# Side-chain swaps in a minibinder for the glucitol operon activator protein

A tyrosine on a beta strand stands out in this site on the glucitol operon activator protein from Bacillaceae. The starting design, a 76-residue minibinder, pairs a strand with that tyrosine's backbone and rests side chains from two helices against the residue.

Target sequence: MWSTFFIVFASIWGLQFLLTHLQVKHYQSKIKEVSHRNSGYLGTGYYKKKLGNGAVMLIVCNEDSEIVEAKVMKGLTVFSRFKNSKRLLGMTLEDSKSSEFLSKKETNALTNAISMIENEMKKKREENEAWIS

Starting binder: VKEFKKIFILSKVLIFNPGVKNKKKLLKKAVKVLESVENNPEGGGFVIPFSKDEDDDERYEEIVALVQVIVQALQQ

This is the structural model for those sequences.
Amino acid sequence: MWSTFFIVFASIWGLQFLLTHLQVKHYQSKIKEVSHRNSGYLGTGYYKKKLGNGAVMLIVCNEDSEIVEAKVMKGLTVFSRFKNSKRLLGMTLEDSKSSEFLSKKETNALTNAISMIENEMKKKREENEAWIS
Amino acid sequence: VKEFKKIFILSKVLIFNPGVKNKKKLLKKAVKVLESVENNPEGGGFVIPFSKDEDDDERYEEIVALVQVIVQALQQ
Repeated sequence: MWSTFFIVFASIWGLQFLLTHLQVKHYQSKIKEVSHRNSGYLGTGYYKKKLGNGAVMLIVCNEDSEIVEAKVMKGLTVFSRFKNSKRLLGMTLEDSKSSEFLSKKETNALTNAISMIENEMKKKREENEAWIS
Repeated sequence: VKEFKKIFILSKVLIFNPGVKNKKKLLKKAVKVLESVENNPEGGGFVIPFSKDEDDDERYEEIVALVQVIVQALQQ
């Protein structure tokens, strides 16, 4: 009886580790697509609801606040994967906030990502002003 | 218990990203992101500016690891 319980727990834990490994390999592939840039910003935003429900947004914009790459992860489980969001491409950060083709959870995650990008842009602008002074 | 969760997540980051050159720098950033998620479980994020001075491979490894931290923390 006790041996059976240990075997079952080890199998479940091993499966969870394997599924995580596969998900990480997926991240590696998708992030390589967006990591080769000389300028701009990569922002990530998440929104979590209960039971693995939520979204993660991965947004790359240029210095003009135009989205050049966008990837969305629907769900927060070990099975969730990033998919390209082609309809966001070419939009400004401001215009993308009001898009109607995203679900509520995707819009919330996008807004969080944009806030991170906008805060970093403000910091860099202040840094450049100090340099010029 | 929270300290064990942090160590477990950070250990997985290192295990799944073995080619990282500057593990100490990466772990510092990962801890900051992990703490941010723990403090803001319903929503948050991070940002990485691109620059010509950074090695593309280091930036790639950083982004992968930080995304992994967020996703794993949210799954917990």

The tyrosine is target Y46. Beside the paired strands, the binder's third helix lies along a target helix bearing Y27, Q28 and I31. All structures and binding changes here are a computational model's predictions, not experimental observations. Every swap is in the binder, and each variant is compared with the parent sequence, the best design up to that point.

## P49D and V67I

Swapping in P49D and V67I leaves computed binding about level. On the binder strand, D49 forms a salt bridge with target K124 but sits near target E63 and E120, so repulsion may offset attraction. In the third helix, I67 adds contact with target Y27. Neither swap is kept.

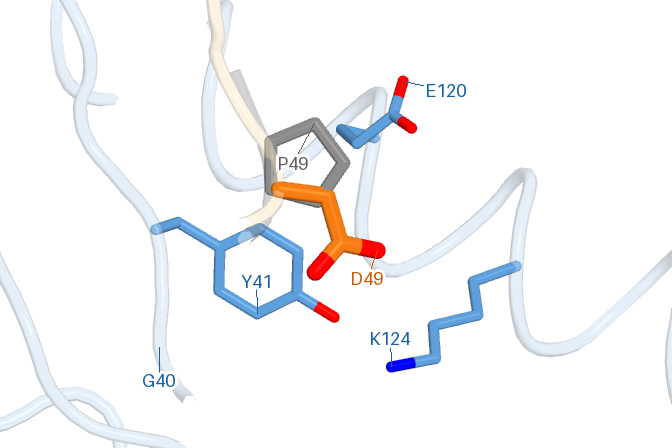
P49D beside target Y41, E120 and K124, with the old side chain gray, the new one orange and target residues blue. Throughout, dashed lines are the polar contacts of just the one model drawn; the text follows the consensus of the predictions, so the two can differ.

## F50Q and L74W

The F50Q and L74W variant is predicted to weaken binding and is dropped. Binder loop residue F50 nestles against target S35, R37 and S39 through L42. Glutamine touches only target N38 and S39 and loses the backbone hydrogen bond to G40. Binder W74 keeps leucine's packing partners but loses its hydrogen bond to target K48. Either loss could be responsible.

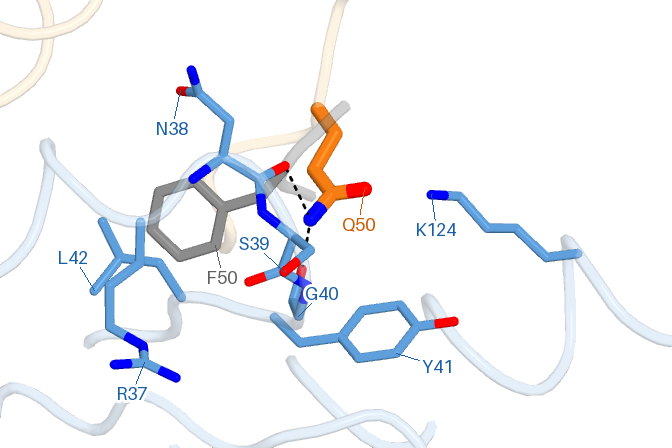
F50Q with target R37 through L42 and K124.

## V47G and V67I

With V47G and V67I, the design ranks about the same, so the parent sequence stays. Binder strand residue V47 lies against target Y41, G43, M116, I117 and E120, and glycine gives up nearly all that packing. Binder I67 retains target I31 and F82. The contacts do not explain why the loss is tolerated.

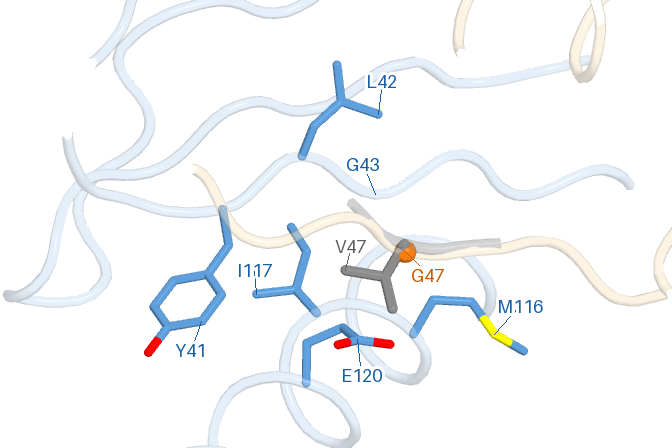
V47G facing target Y41, M116, I117 and E120.

## P49D and R59K

Pairing P49D with R59K makes little difference to predicted binding. Binder D49 again meets both target K124 and the nearby glutamates. In the third helix, lysine loses the hydrogen bonds that arginine donates to the backbone of target S35 and R37, which suggests they are dispensable here. The parent sequence is unchanged.

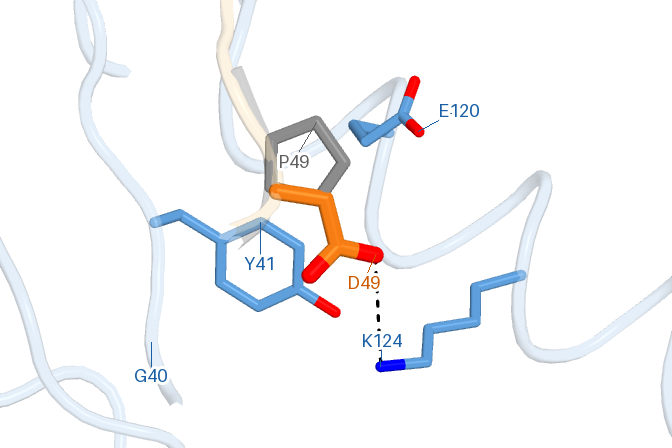
P49D near target G40, Y41, E120 and K124.

## F46M and L74V

The variant carrying F46M and L74V is about as likely to bind, by the model, and is not adopted. Binder M46 preserves strand pairing with target T44, an interaction made by backbone atoms. Near the end of the third helix, the shorter V74 still reaches target Y46, K48 and L76.

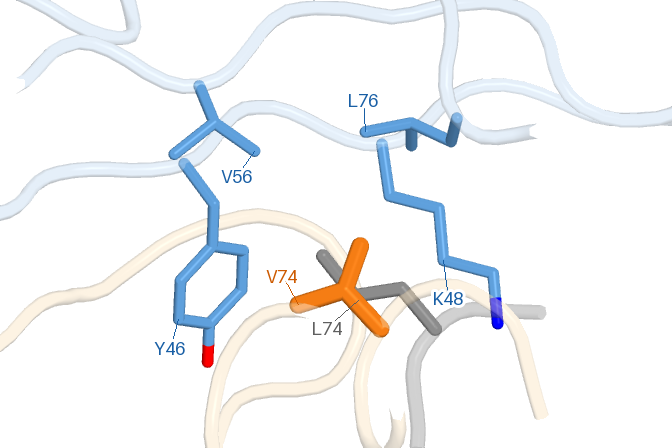
L74V among target Y46, K48, V56 and L76.

## N17L and V71I

N17L with V71I ranks alongside the parent sequence, which remains in place. Binder loop position 17 only grazes target Q28 with either side chain. In the third helix, I71 adds target F82 to its contacts with Y27 and M73, with no evident net benefit.

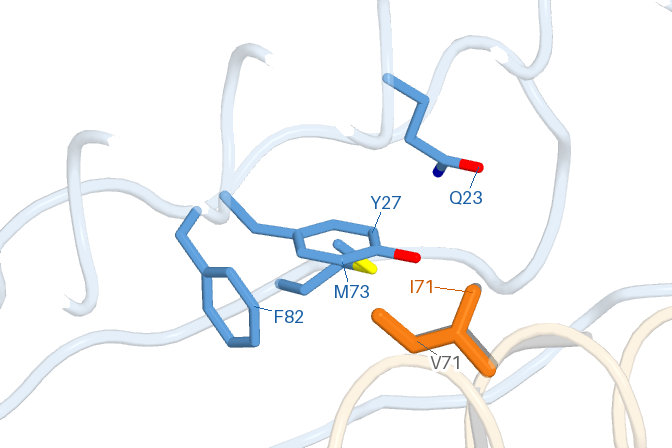
V71I with target Q23, Y27, M73 and F82.

## Y60K and V71I

Computed binding holds steady with Y60K and V71I, and neither carries forward. Binder Y60, in the third helix, lies across target Q28, I31, K32 and S35 and hydrogen bonds to the Q28 backbone. Lysine keeps only the contact with target K32, so the ring appears replaceable. Binder I71 has the same partners as valine this time.

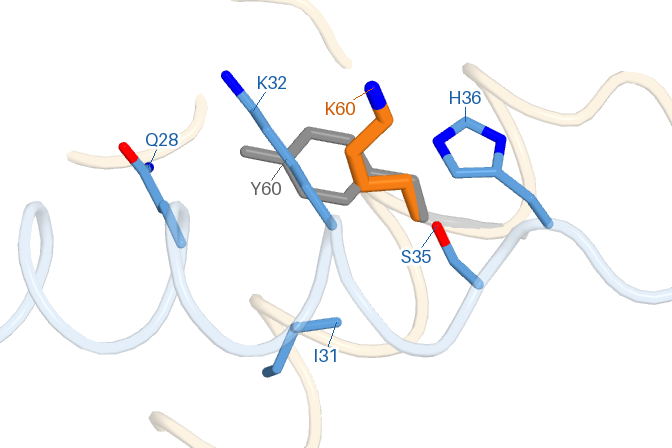
Y60K opposite target Q28, I31, K32 and S35.

## V64A and V71L

V64A plus V71L has no clear effect on predicted binding. In the third helix, alanine largely withdraws from target Q28 and I31, while binder L71 stays against target Y27 and M73. New hydrogen bonds elsewhere, including binder N17 to target Q28, may compensate. Both swaps are set aside.

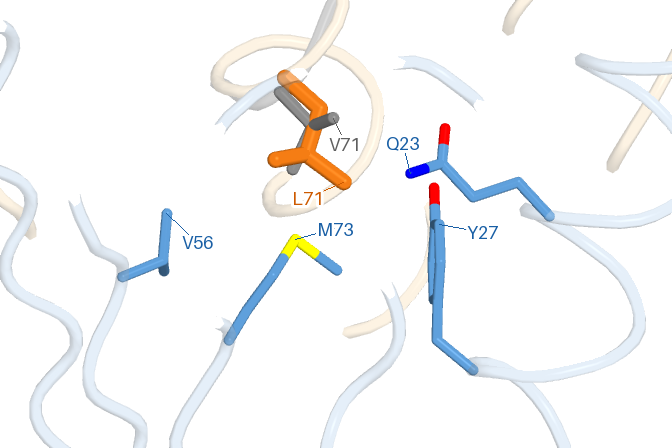
V71L beside target Q23, Y27, V56 and M73.

## G43M and Y60I

The G43M and Y60I variant ranks about level and is not kept. Methionine gives the binder strand a side chain that reaches target N112. Binder I60 holds on to target K32 and S35 but lets go of Q28 and I31. Gain and loss may cancel, or both may be small.

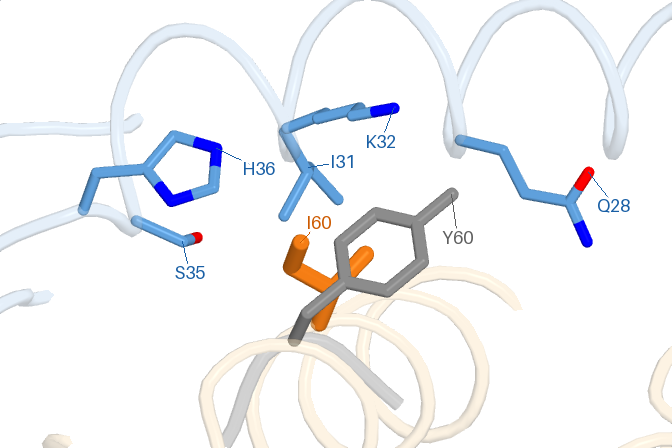
Y60I alongside target Q28, I31, K32 and S35.

## G45N and F46N

Computed binding goes down with G45N and F46N, so the parent sequence stands. Binder N45 presses against target N112 and M116 and hydrogen bonds to the N112 backbone, while binder N46 stays paired with target T44. Polar amides pay to shed water, and that cost may exceed what they gain in the middle of this strand. The two swaps cannot be judged separately.

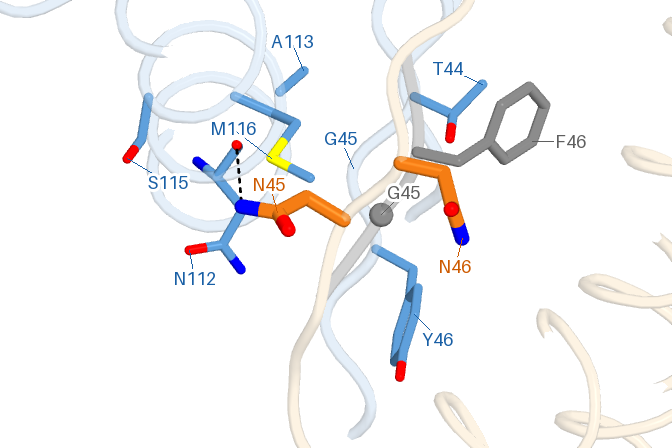
G45N and F46N with target T44, G45, Y46, N112 and M116.

## E42Q and F50Y

E42Q and F50Y leave the ranking essentially unchanged and are not retained. Binder loop residue Q42 maintains the backbone hydrogen bond to target K48. Binder Y50 preserves phenylalanine's contacts, touches target V60 and hydrogen bonds to the backbone of target V34. The pocket seems to have room for a hydroxyl without rewarding it.

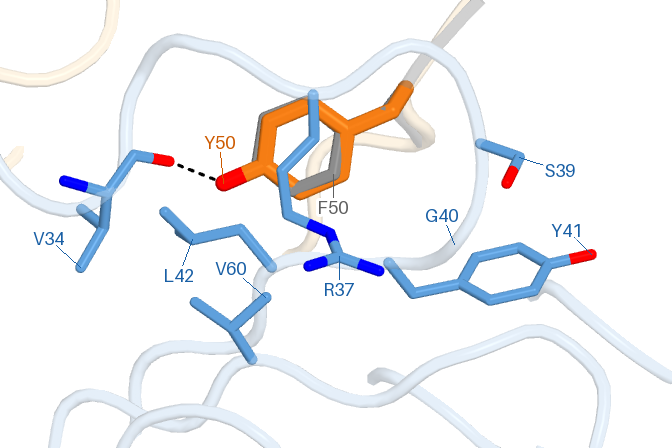
F50Y among target V34, R37, Y41, L42 and V60.

## F8V and F50L

By the model, F8V with F50L is neither more nor less likely to bind, and the parent sequence stays. Position 8 in the binder's first helix has no lasting target contact. Binder L50 loses target S35 and R37 but keeps S39 through L42 and the G40 backbone bond, so a smaller hydrophobic residue apparently suffices.

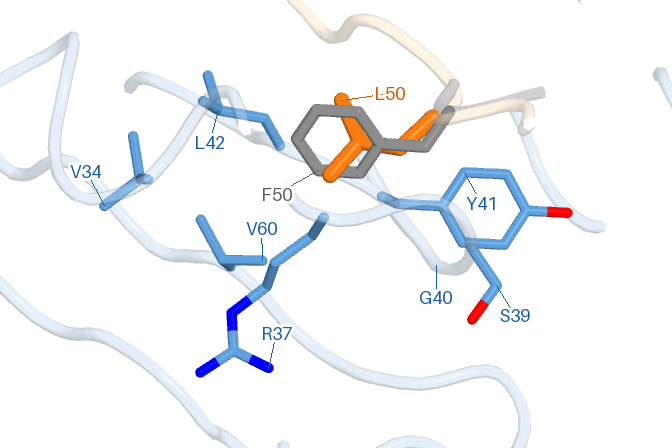
F50L beside target R37, S39, G40, Y41 and L42.

## G45W and V64L

Together, G45W and V64L are predicted to impair binding and are discarded. Binder W45 gains a backbone bond to target T44, but binder G44 and E42 lose theirs to target Y46 and K48, and binder P41 takes over the K48 pairing. This suggests that the bulky ring distorts the strand. Binder L64 adds contact with target Y27, though its own effect is not isolated.

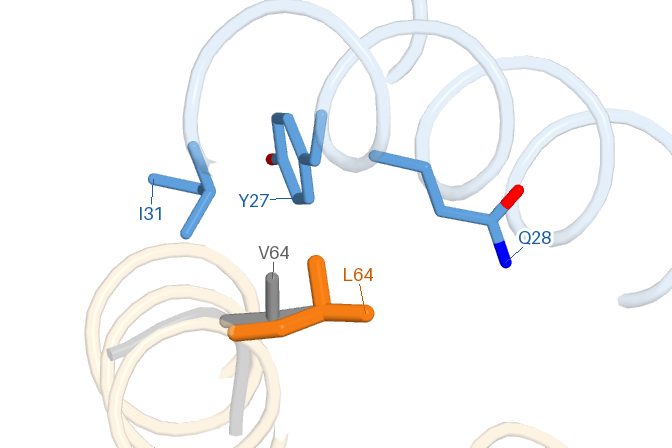
V64L facing target Y27, Q28 and I31.

## F16L and S51N

Predicted binding hardly moves with F16L and S51N, and neither is adopted. In the binder's first helix, L16 still covers target F17, T20, H21 and V24, though the backbone hydrogen bond to target Q28 disappears. Binder loop position 51 remains at the fringe of the interface.

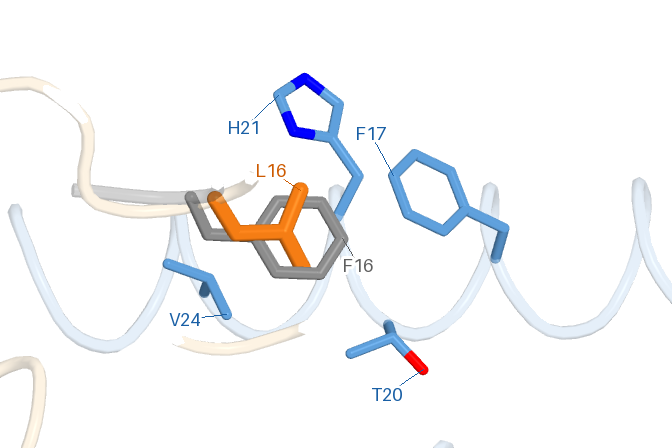
F16L against target F17, T20, H21 and V24.

## K52I and L74T

The K52I and L74T variant roughly ties with the parent sequence in rank and does not replace it. Binder loop residue I52 keeps both packing and backbone pairing with target N38, so the charge seems unnecessary. The smaller binder T74 stops packing against target K48 but retains its backbone hydrogen bond there.

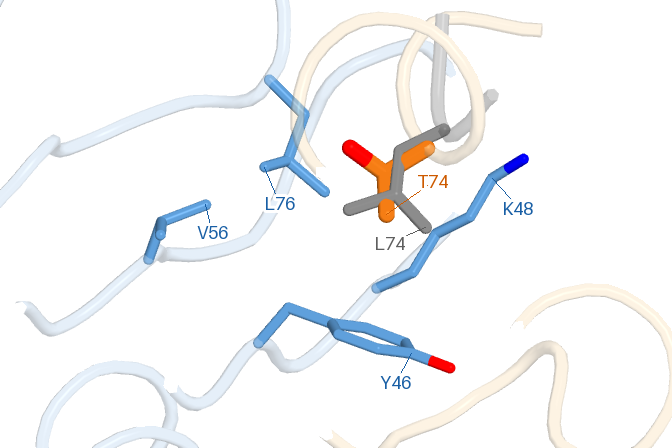
L74T near target Y46, K48, V56 and L76.

## F16L and E42D

Combining F16L with E42D gives about the same computed binding, so neither is kept. Leucine again covers phenylalanine's patch. Binder D42 pairs with the backbone of target K48 just as glutamate and glutamine do, consistent with a contact that depends little on the side chain.

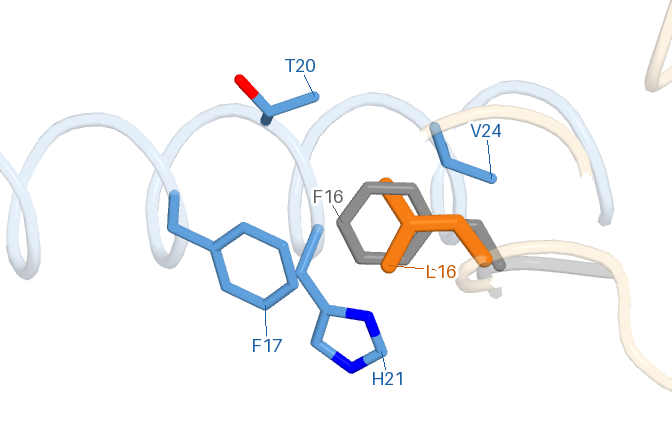
F16L with target F17, T20, H21 and V24.

## V1D and V64F

V1D with V64F is predicted to strengthen binding, and this variant becomes the parent sequence. Binder V64 reaches target Q28 and I31, whereas the broad ring of F64 also spans V24 and Y27, covering successive helical turns. Meanwhile, binder F16 loses contact with target F17 and T20. Binder position 1 makes no stable target contact, so F64 is the likelier cause, although it is not tested alone.

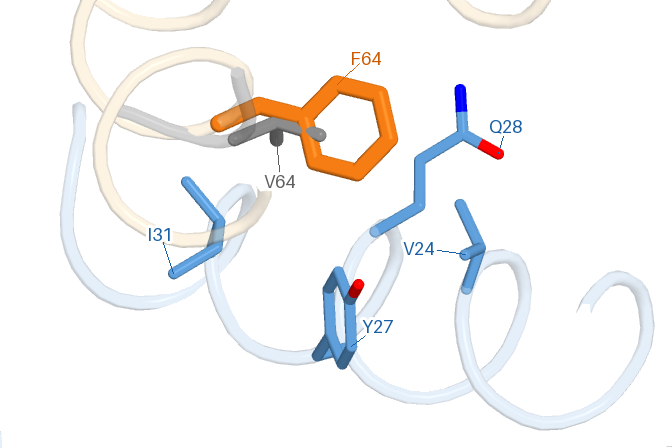
V64F along target V24, Y27, Q28 and I31.

## V37Y and F50L

Computed binding goes up with V37Y and F50L, and both join the parent sequence. In the binder's second helix, Y37 keeps valine's contact with target Y46 and is long enough to hydrogen bond to target K48. Binder L50 lies along target R37 through L42 with the G40 backbone bond intact. Since F50L changes little when paired with F8V, tyrosine plausibly drives the gain, though leucine may contribute in this background.

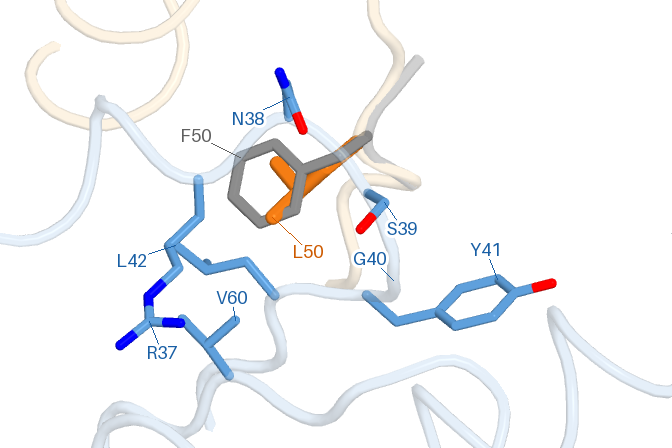
F50L with target R37 through L42 and V60.

## Y37V and Y60D

The Y37V and Y60D variant ranks far lower and is rejected. Returning to valine removes the hydrogen bond from binder position 37 to target K48. Binder D60 hydrogen bonds to target S35 and H36 but abandons the packing against Q28, I31 and K32. Lysine and isoleucine are tolerated here in an earlier parent sequence, and both still touch target K32. A short carboxylate may therefore cover too little of the helix and be costly to desolvate, compounding the loss of Y37.

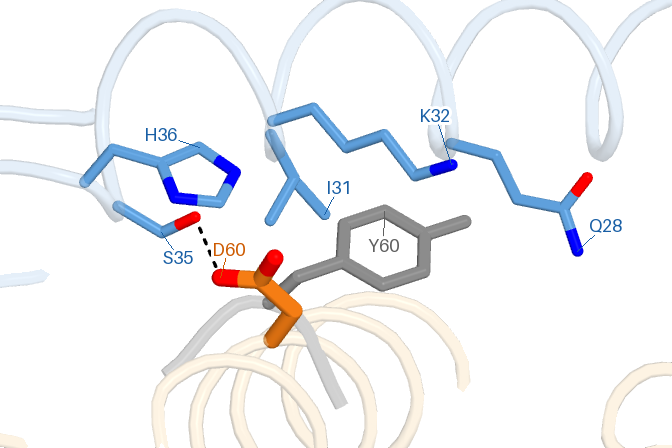
Y60D beside target Q28, I31, K32, S35 and H36.

## The design with V1D, V37Y, F50L and V64F

The best design carries V1D, V37Y, F50L and V64F. It ranks far higher than the starting binder, and its interface is predicted with confidence.

Final binder: DKEFKKIFILSKVLIFNPGVKNKKKLLKKAVKVLESYENNPEGGGFVIPLSKDEDDDERYEEIFALVQVIVQALQQ

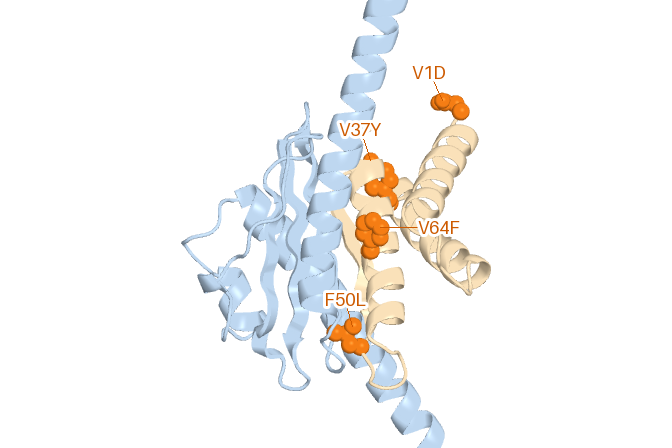
The whole final complex, with the target pale blue, the binder pale orange and the side chains changed by V1D, V37Y, F50L and V64F as orange spheres.

## What this target wants from a binder

The predictions favor a binder that pairs its backbone with the target from N38 to K48, using binder positions 42, 44, 46, 48, 50 and 52. Several of these accept other side chains. Glycine is the safest choice at binder position 45, since both variants replacing it rank lower, albeit with accompanying swaps. Binder position 50 suits a sizeable, mostly hydrophobic residue such as leucine, phenylalanine or tyrosine.

On the binder's helices, the model favors phenylalanine at 64 to span target V24, Y27, Q28 and I31, and tyrosine at 37 to touch target Y46 while hydrogen bonding to K48. Binder position 60 appears to need enough hydrocarbon to rest against the target helix. Aliphatic residues suit binder positions 67 and 71, and 74 accepts leucine, valine or threonine.

The predictions argue against aspartate at binder position 60, glutamine at 50, asparagines at 45 and 46, and tryptophan at 45 or 74, with the caution that each of these warnings comes from a pair of swaps.